The surface this antibody covers, on a bulb-type lectin domain-containing protein from Pentapetalae, is a patch of exposed strands bordered by loops. It offers backbone groups for hydrogen bonding, hydrophobic side chains, and a scattering of amides and acids. Nothing here comes from measurement: every structure and outcome is predicted.

Target sequence: MVLVDVSAQQPFHTTSQTYNNISLGSALTAQDDDTSWLSPSGEFAFGFQKIGNDGGFILAIWFNKIPERSIVWSANGNNLVQKGSTVELTADGQFMLNDIANGTQMFIAEQAAATGVAYAAMLDSGNFVLANRNSTNLWESFNHPTDTILPT

Starting antibody Fv: VH: QVQLVQSGGGVVQPRRSLRLSCAASGFTFSDSGMHWVRQAPGKGLEWVAVIWANGSRKYYADSVKGRFTVSRDNSKNTLYLQMNSLRAEDTSVYYCARGNLEITPDGTYISGLDTWGQGTLVTVSS VL: QPVLTQPPSASGSPGQRVTISCSGSSSNIGRYLVNWYQQLPGTAPKLLIYSNKKRPSGVPDRFSGSKSGTSASLAISGLQSEDEAVYYCAAGDSSPYNVIVFGGGTKLTVL

A model of the two together, with the target as the first chain:
């Protein structure tokens, strides 16, 4: 988290990179110019990646510094969503994929994990986390491996 | 004002074909995913198909896959269902419906099949 | 066969409260927000409840929804004769793909 607040700064790690926190109320929209949340080094991205030419998007984590942008995790697997779909971290801590074509809203993180969520973060480890104000992980992508074959 | 008006139903023999139409008005048709949902006489609702707003992807229930084709003409604001190789179990009222995801003033989303056509009866008589 | 399980019927007298249950799985209700549809006799379904508990404009506040785990519930308080209808729960389902699944419907009779 990069927080510029003189009274409540996050502890600085002298040997590690700081990372950007994703605030409650944040969202990304699936659109032609890829949208993502980056890990502090930029090595990993969480967001929508366009798959193929038919306007389908995967919500995923990928290696961001290689041209292939290889996907290592996905929230929606082969269940692509159309342009205009969103991912949101709601004001009450729910982490949702909103599928505009179906008019459905899917929990990315279990509904119970939302209690106490203060922010999300894409980490340089490749892990995406939901954390409380004490930086304790309440949900993390590493505990929820992708269960379908991902598009290449 | 948002309206879906259906046409194209009727009585048809098994293994024949029929095309249903659903004309949209009062909203930007090309922004919405569109669905077909059917209801056999005296039975519940069964989801049949969806087509994405730009027409590029289509998904079907297993019961109709390979026999039914959903399509749309965004220049005419019209959704279609082409039903081939019809069977007695396809006898149903067919509804078109709009998939919607719309942000409300309090920052939450209205979601679901928020607008439905009046229904079109298809009877497959053996 | 409907993917979501509802009782086939429910009944109540005017002024009473009735609840209609809906049971699903981790791939649908456990993972998606739940909608409810009301189908009055001889008419198309109408969106009654979205996002588990929200009401579209024009739906009276005596209709309420809730969700717990892989189950959802519709409650109708202050039951009125015009509430006689079939009620369907619905959700997305991630298994196998991008589908909407319905319950079998509950026919509500107002006595």
């Amino acid at each position: 988290m990069v927080l510029v607040d003189v009274s409540a700064q996050q502890p600085f790690h002298t040997t590690s990179q700081t990372y950007n926190n994703i605030s409650l109320g944040s969202a990304l929209t699936a659109q032609d110019d890829d949208t993502s949340w980056l890990s502090p080094s930029g090595e990993f991205a969480f967001g929508f990646q366009k798959i193929g030419n038919d306007g389908g998007f995967i919500l995923a984590i990928w290696f961001n510094k290689i041209p292939e942008r290889s996907i290592v995790w996905s929230a929606n697997g082969n269940n692509l969503v159309q342009k205009g779909s969103t991912v949101e971290l709601t004001a009450d801590g729910q982490f949702m994929l909103n599928d505009i074509a179906n008019g459905t809203q899917m929990f990315i993180a279990e509904q119970a994990a939302a209690t106490g969520v203060a922010y999300a973060a894409m980490l340089d480890s490749g892990n995406f986390v939901l954390a409380n104000r004490n930086s304790t992980n309440l949900w993390e992508s590493f505990n929820h491996p992708t269960d379908t074959i991902l598009p290449t | 004002q948002v309206q879906l008006v259906q046409s194209g139903g009727g009585v048809v023999q098994p293994r024949r074909s029929l095309r249903l139409s659903c004309a949209a008005s009062g909203f930007t048709f090309s922004d919405s995913g569109m669905h077909w949902v059917r209801q056999a006489p005296g039975k519940g609702l069964e989801w049949v198909a969806v087509i994405w707003a730009n027409g590029s992807r289509k998904y079907y229930a297993d019961s109709v896959k390979g026999r039914f084709t959903v399509s749309r003409d965004n220049s005419k604001n019209t959704l279609y269902l082409q039903m081939n190789s019809l069977r007695a179990e396809d006898t149903s009222v067919y509804y078109c419906a709009r998939g919607n995801l719309e942000i409300t003033p309090d920052g939450t989303y209205i979601s679901g099949l928020d607008t439905w056509g009046q229904g079109t009866l298809v009877t497959v008589s053996s | 066969q409907p993917v979501l399980t509802q009782p086939p019927s429910a009944s109540g007298s005017p002024g009473q409260r009735v609840t209609i249950s809906c049971s699903g799985s981790s791939s649908n209700i456990g993972r998606y927000l739940v909608n409810w549809y009301q189908q009055l006799p001889g008419t198309a379904p109408k969106l009654l409840i979205y996002s588990n508990k929200k009401r579209p404009s024009g739906v009276p506040d005596r209709f309420s929804g809730s969700k717990s785990g892989t189950s959802a519930s519709l409650a109708i308080s202050g039951l009125q004769s015009e509430d006689e209808a079939v009620y369907y729960c619905a959700a997305g389902d991630s298994s196998p793909y991008n589908v909407i699944v319905f319950g079998g419907g509950t026919k509500l009779t107002v006595l």

Numbering is sequential along each chain. Antibody residues are labelled heavy-chain or light-chain, and all others are the target's. The starting design is the running best until a variant betters it, and only then are edits carried forward.

The first variant is light-chain Y32→V, in CDR-L1. Computed for this edit: far weaker binding to the target. The tyrosine lies against T104 and M106 on a target strand, whereas with valine the antibody cannot be placed reliably. A short, branched side chain presumably cannot cover the surface that the ring spans.

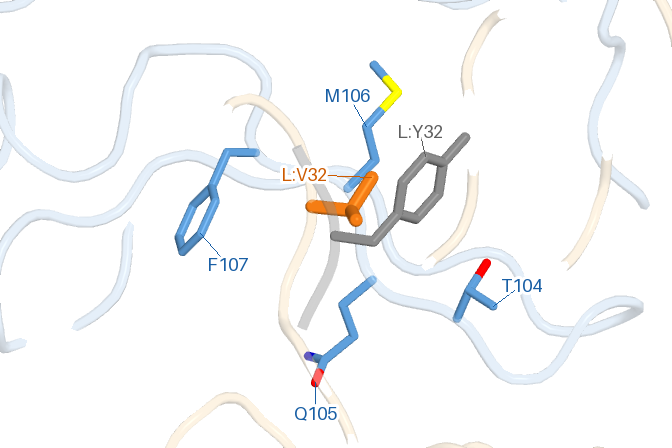
Light-chain Y32→V beside target T104, Q105 and M106, with the old side chain gray, the new one orange and target residues blue. Dashes in these pictures mark polar contacts in a single prediction; the description keeps to bonds found in a majority of the models.

Heavy-chain G33→M, heavy-chain A53→Y and light-chain N98→L together make for a far worse predicted binder. Beforehand, the glycine grazes A101, the alanine's backbone hydrogen-bonds to Q82, and the asparagine rests on N79. No dependable complex emerges afterwards. Added bulk may crowd the target's loops, but no single edit can be blamed.

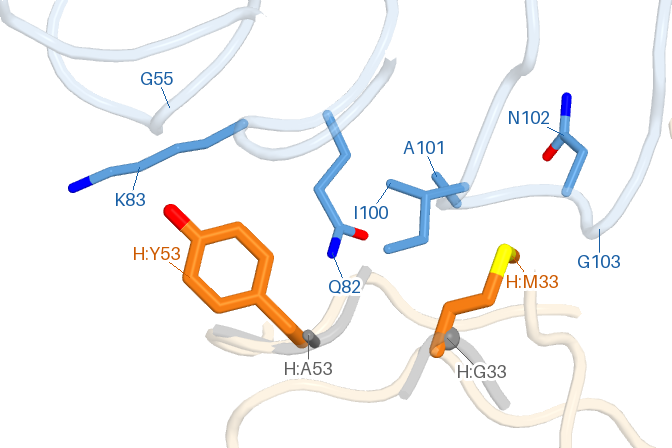
Heavy-chain G33→M and heavy-chain A53→Y near target Q82, I100 and A101.

Combining heavy-chain Y109→H, light-chain Y32→F and light-chain S94→L probably impairs binding severely, by prediction. The heavy-chain tyrosine hydrogen-bonds to T86 and leans on E88, the light-chain tyrosine covers T104 and M106, and the serine brushes N79. Histidine shortens one ring's reach and phenylalanine removes the other's hydroxyl, though the variant's position is too uncertain to show what matters.

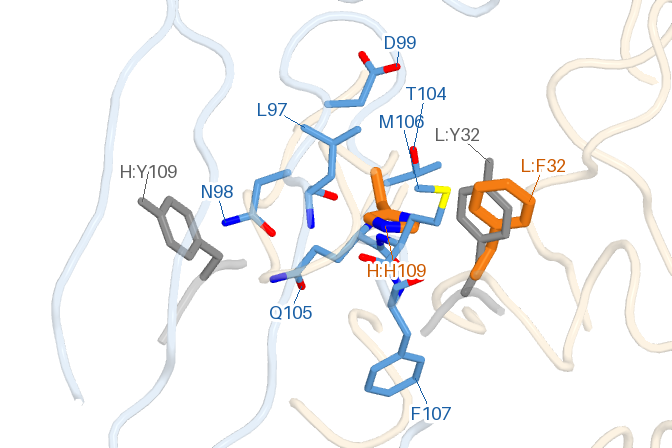
Heavy-chain Y109→H and light-chain Y32→F, overlaid on the earlier pose, near target N98, T104 and M106.

For heavy-chain Y109→Q, heavy-chain L113→I and light-chain S51→N, the computed result is much weaker binding. Glutamine exchanges the tyrosine's contacts at T86 and E88 for hydrogen bonds to N98 and, through its backbone, Q105. Isoleucine loses a faint touch on N102, while asparagine keeps the serine's bond to Q105. Elsewhere, heavy-chain H35 shifts its hydrogen bond from the backbone of A101 to that of N102, heavy-chain S111 loses its bond to Q105, and light-chain K67 gains a salt bridge with E110. New polar contacts evidently need not repay those they displace.

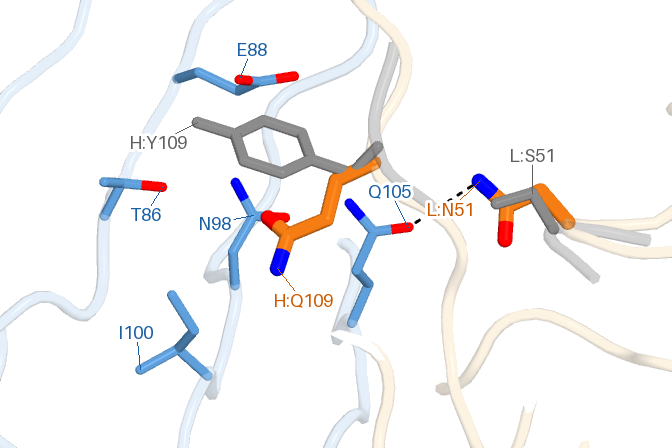
Heavy-chain Y109→Q and light-chain S51→N with target T86, E88, N98 and Q105.

Against the target, light-chain G92→T in CDR-L3 makes for a far worse binder in the prediction. The glycine only skims T104, and the threonine variant has no trustworthy placement. The loop may need glycine's small size or its backbone freedom.

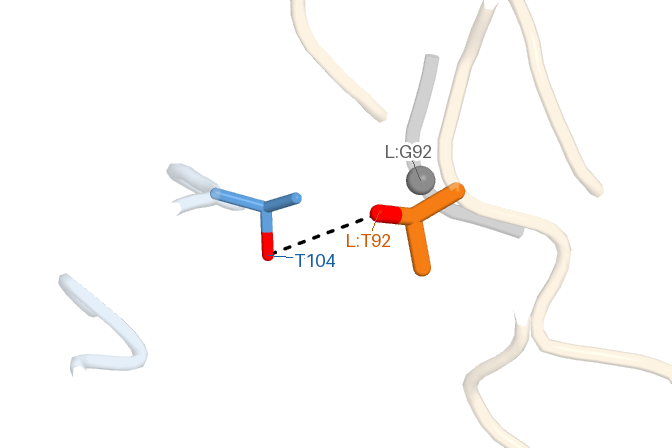
Light-chain G92→T beside target T104.

Heavy-chain G33→D, in CDR-H1, is expected to impair binding greatly. The glycine sits just within reach of A101, and with aspartate the binding arrangement is unresolved. Since the methionine variant also fares badly, lack of room is a simpler inference than charge alone.

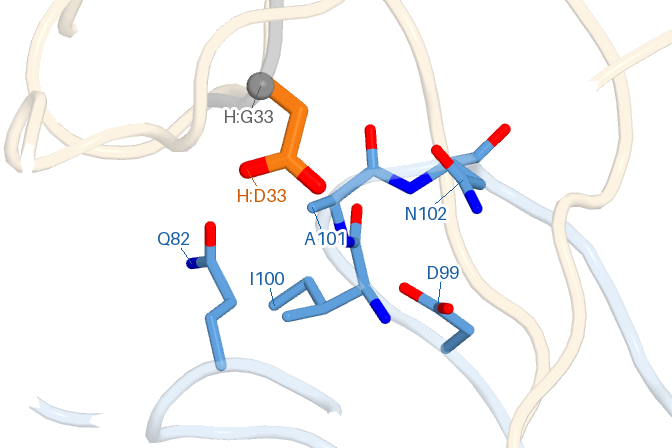
Heavy-chain G33→D, overlaid on the earlier pose, near target I100, A101 and N102.

Computed for heavy-chain N54→K, light-chain Y32→K and light-chain Y97→D: far weaker binding. The asparagine lies at the fringe of target D54, where lysine could in principle form a salt bridge. However, the light-chain edits put charges where rings cover T104 and M106, and N78 and N79. Lost packing is a plausible cause, with no reliable complex to confirm it.

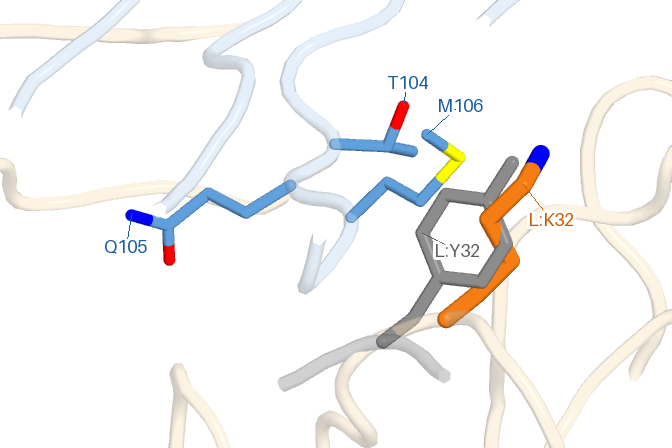
Light-chain Y32→K with target T104, Q105 and M106.

Heavy-chain H35→M, heavy-chain S56→K and light-chain N98→M make for a much worse modelled binder. The histidine hydrogen-bonds to the backbone of A101, the serine to that of D54, and the asparagine meets N79. The new contacts cannot be read with confidence. Methionine cannot reproduce histidine's bond and lysine is much longer than serine, so closely fitted polar contacts may be lost.

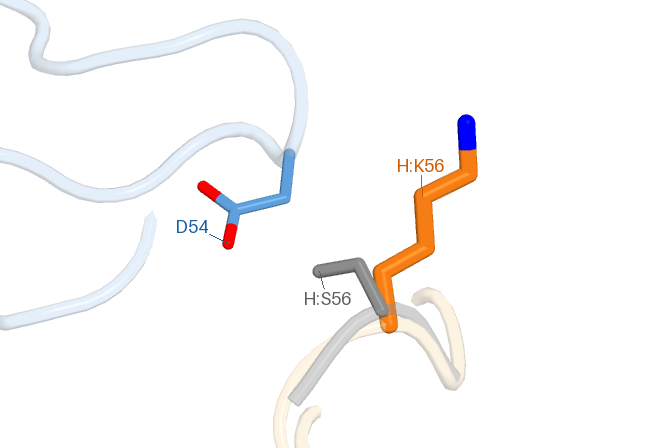
Heavy-chain S56→K, overlaid on the earlier pose, beside target D54.

Light-chain P56→L, in CDR-L2, is predicted to improve binding. Neither residue makes lasting contact with the target, and light-chain R31 loses its hydrogen bond to the backbone of A75, so the contacts do not explain the gain. This variant becomes the running best.

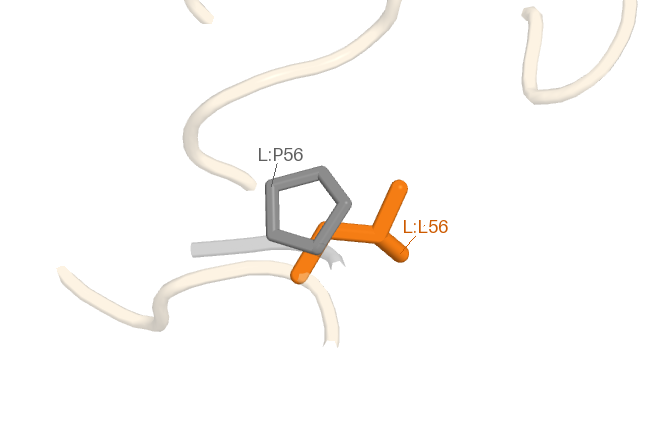
Light-chain P56→L, with no target residue close enough to draw.

With light-chain L33→T, computed binding is about unaltered. Leucine nestles against M96, Q105 and F107. Threonine gives up M96 but keeps the backbone pairing with Q105 and adds a hydrogen bond to it, while light-chain K67 gains a salt bridge with E110. Polar gains seem to offset lost packing, and the running best keeps its leucine.

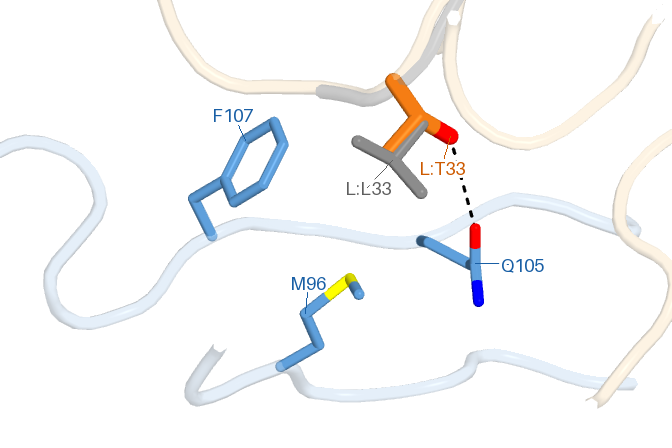
Light-chain L33→T among target M96, Q105 and F107.

Heavy-chain D31→E makes for an essentially unchanged binder in the prediction. Both acids only graze Q82 and I100, so the extra length apparently finds nothing to hold. The edit is not kept.

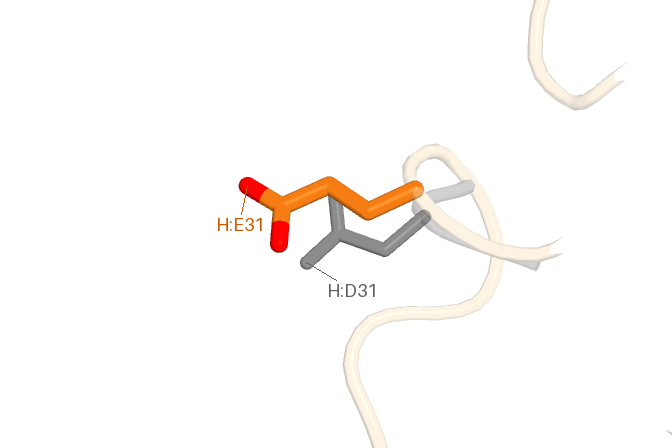
Heavy-chain D31→E, with no target residue near enough to show.

Heavy-chain G99→A, in CDR-H3, is expected to improve binding. Glycine hardly reaches I100 and A101, whereas alanine settles against N102. Its methyl group probably fills a small gap and may also steady the loop. The edit joins light-chain P56→L in the running best.

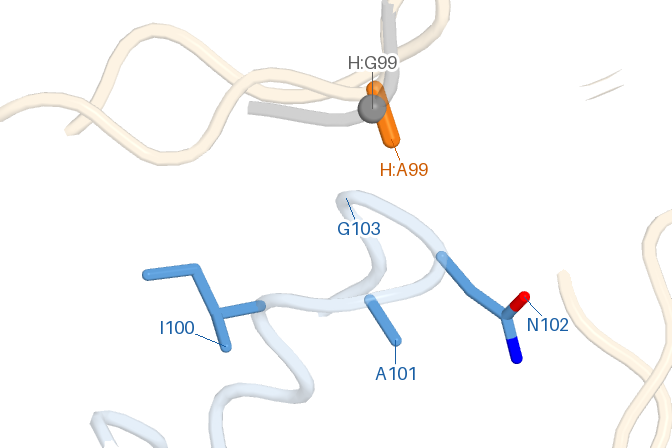
Heavy-chain G99→A beside target I100, A101 and N102.

Computed for heavy-chain I103→R, light-chain P96→L and light-chain V99→A: tighter binding to the target. The isoleucine and proline have no stable target partners, but arginine forms a salt bridge with E88 and the leucine's backbone hydrogen-bonds to N79. Alanine, like valine, merely brushes N102. Heavy-chain Y109 gains a hydrogen bond to E88 and contact with Q105, and heavy-chain L101 reaches D99, while heavy-chain S111 lets go of Q105. Pairing a positive charge with the target's acid is an attractive explanation, although no edit is tested alone. All three enter the running best.

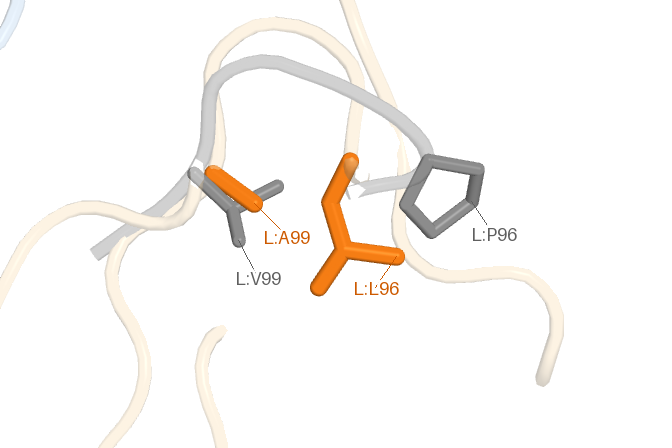
Light-chain V99→A and light-chain P96→L, with no target residue close enough to draw.

Heavy-chain W52→L, heavy-chain S56→N and light-chain Y32→Q make for a far worse predicted binder. Tryptophan spreads across G56, L80, V81, Q82 and A101, of which leucine retains only Q82 and A101. Asparagine loses the serine's bond to the D54 backbone, and glutamine keeps M106 but not T104. New hydrogen bonds from heavy-chain D31 to Q82 and from heavy-chain N54 to target D54 apparently cannot make up for these losses.

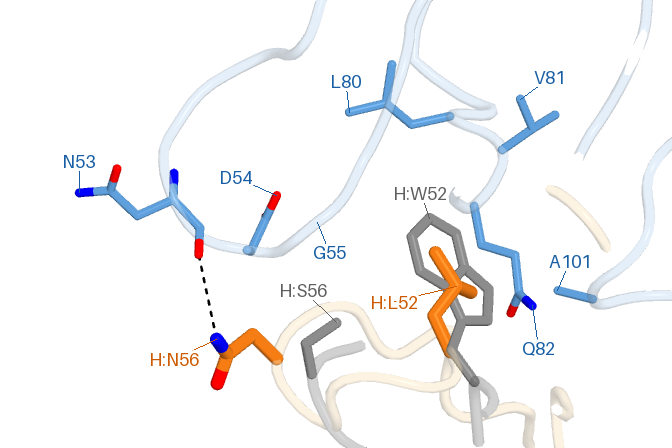
Heavy-chain W52→L and heavy-chain S56→N with target D54, L80, V81, Q82 and A101.

Heavy-chain A53→I probably makes little difference to predicted binding. The backbone hydrogen bond to Q82 persists, and isoleucine adds side-chain contact with the same residue to no clear benefit. The position seems to tolerate some bulk, and the running best retains alanine.

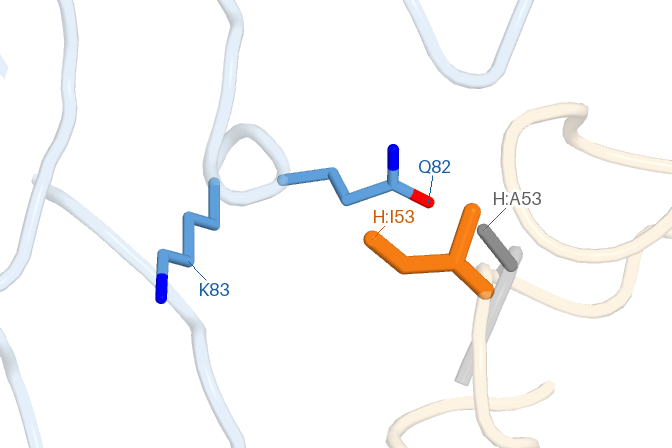
Heavy-chain A53→I beside target Q82 and K83.

For heavy-chain L101→F, heavy-chain G107→D and light-chain L96→F, computed binding is weaker. The heavy-chain phenylalanine keeps most of the leucine's contacts but misses D99, aspartate loses the glycine's slight touch on E88, and the light-chain backbone bond to N79 disappears. Heavy-chain R103 and heavy-chain Y109 both lose their bonds to E88, and heavy-chain A99 leaves N102, although heavy-chain S111 and light-chain S51 gain bonds to Q105. The new acid may repel E88, or the larger ring may displace CDR-H3. The running best stands.

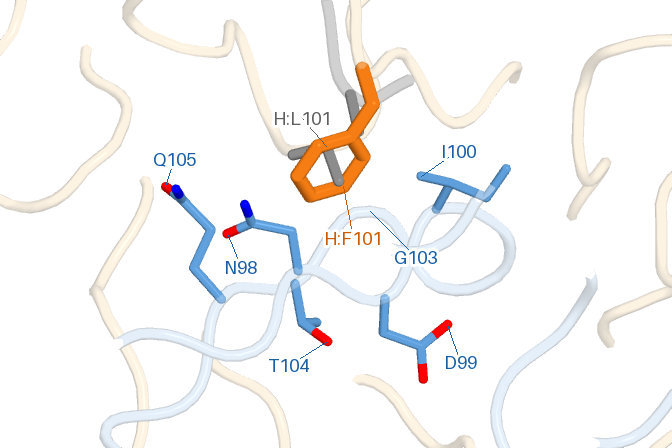
Heavy-chain L101→F among target N98, D99, I100 and Q105.

Heavy-chain R57→I, light-chain D93→Q and light-chain L96→I make for a roughly unchanged modelled binder. The heavy-chain isoleucine still touches D54 but lacks the arginine's salt bridge, and both edited light-chain positions withdraw from N79. Light-chain Y97 and light-chain N98 also lose contacts with N78 and N79, respectively. Meanwhile, heavy-chain N54 takes over from heavy-chain S56 in bonding to the D54 backbone, and light-chain R31 bonds to A75 and N76. Gains and losses may cancel, and the edits are left behind.

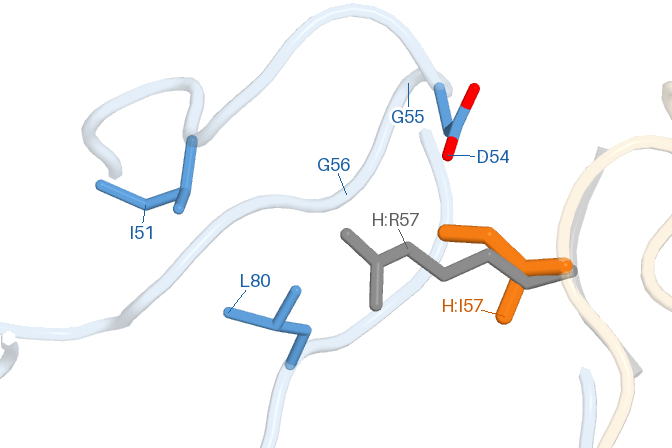
Heavy-chain R57→I near target I51, D54 and L80.

The overall best design carries heavy-chain G99→A, heavy-chain I103→R, light-chain P56→L, light-chain P96→L and light-chain V99→A. It is predicted to bind far better than the start, with a confidently modelled interface.

Final sequence: VH: QVQLVQSGGGVVQPRRSLRLSCAASGFTFSDSGMHWVRQAPGKGLEWVAVIWANGSRKYYADSVKGRFTVSRDNSKNTLYLQMNSLRAEDTSVYYCARANLERTPDGTYISGLDTWGQGTLVTVSS VL: QPVLTQPPSASGSPGQRVTISCSGSSSNIGRYLVNWYQQLPGTAPKLLIYSNKKRLSGVPDRFSGSKSGTSASLAISGLQSEDEAVYYCAAGDSSLYNAIVFGGGTKLTVL

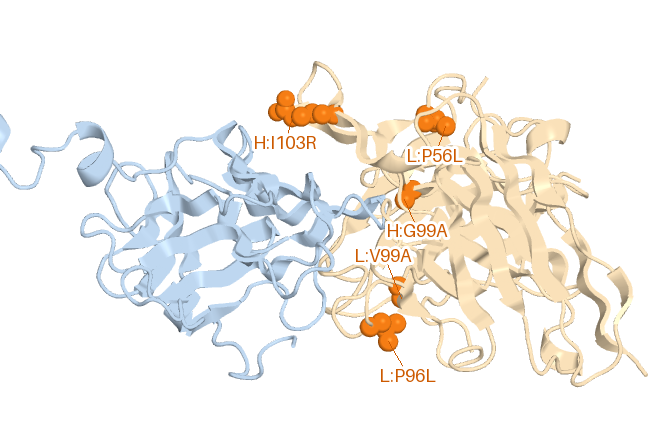
The whole final complex, with the target pale blue, the antibody pale orange and side chains that differ from the start as orange spheres.

The predictions favor a binder that follows the target strand from G103 to F107 while covering the neighboring loops. Heavy-chain G112, light-chain R31 and light-chain L33 pair with that strand's backbone, the last accepting leucine or threonine. Tyrosine is favored at light-chain 32, over T104 and M106. On the less direct evidence of combined edits, so are broad rings at heavy-chain W52, heavy-chain Y109 and light-chain Y97, a hydrogen-bonding histidine at heavy-chain 35, and leucine at heavy-chain 101.

They also favor a small alanine at heavy-chain 99 against N102, leucine at light-chain 56 for reasons unexplained, and the combination that brings a positive heavy-chain R103 to E88 and the CDR-L3 backbone to N79. They weigh against replacing heavy-chain G33 or light-chain G92 with bulky residues, trading interface rings for smaller or charged side chains, and, more tentatively, placing an acid near E88.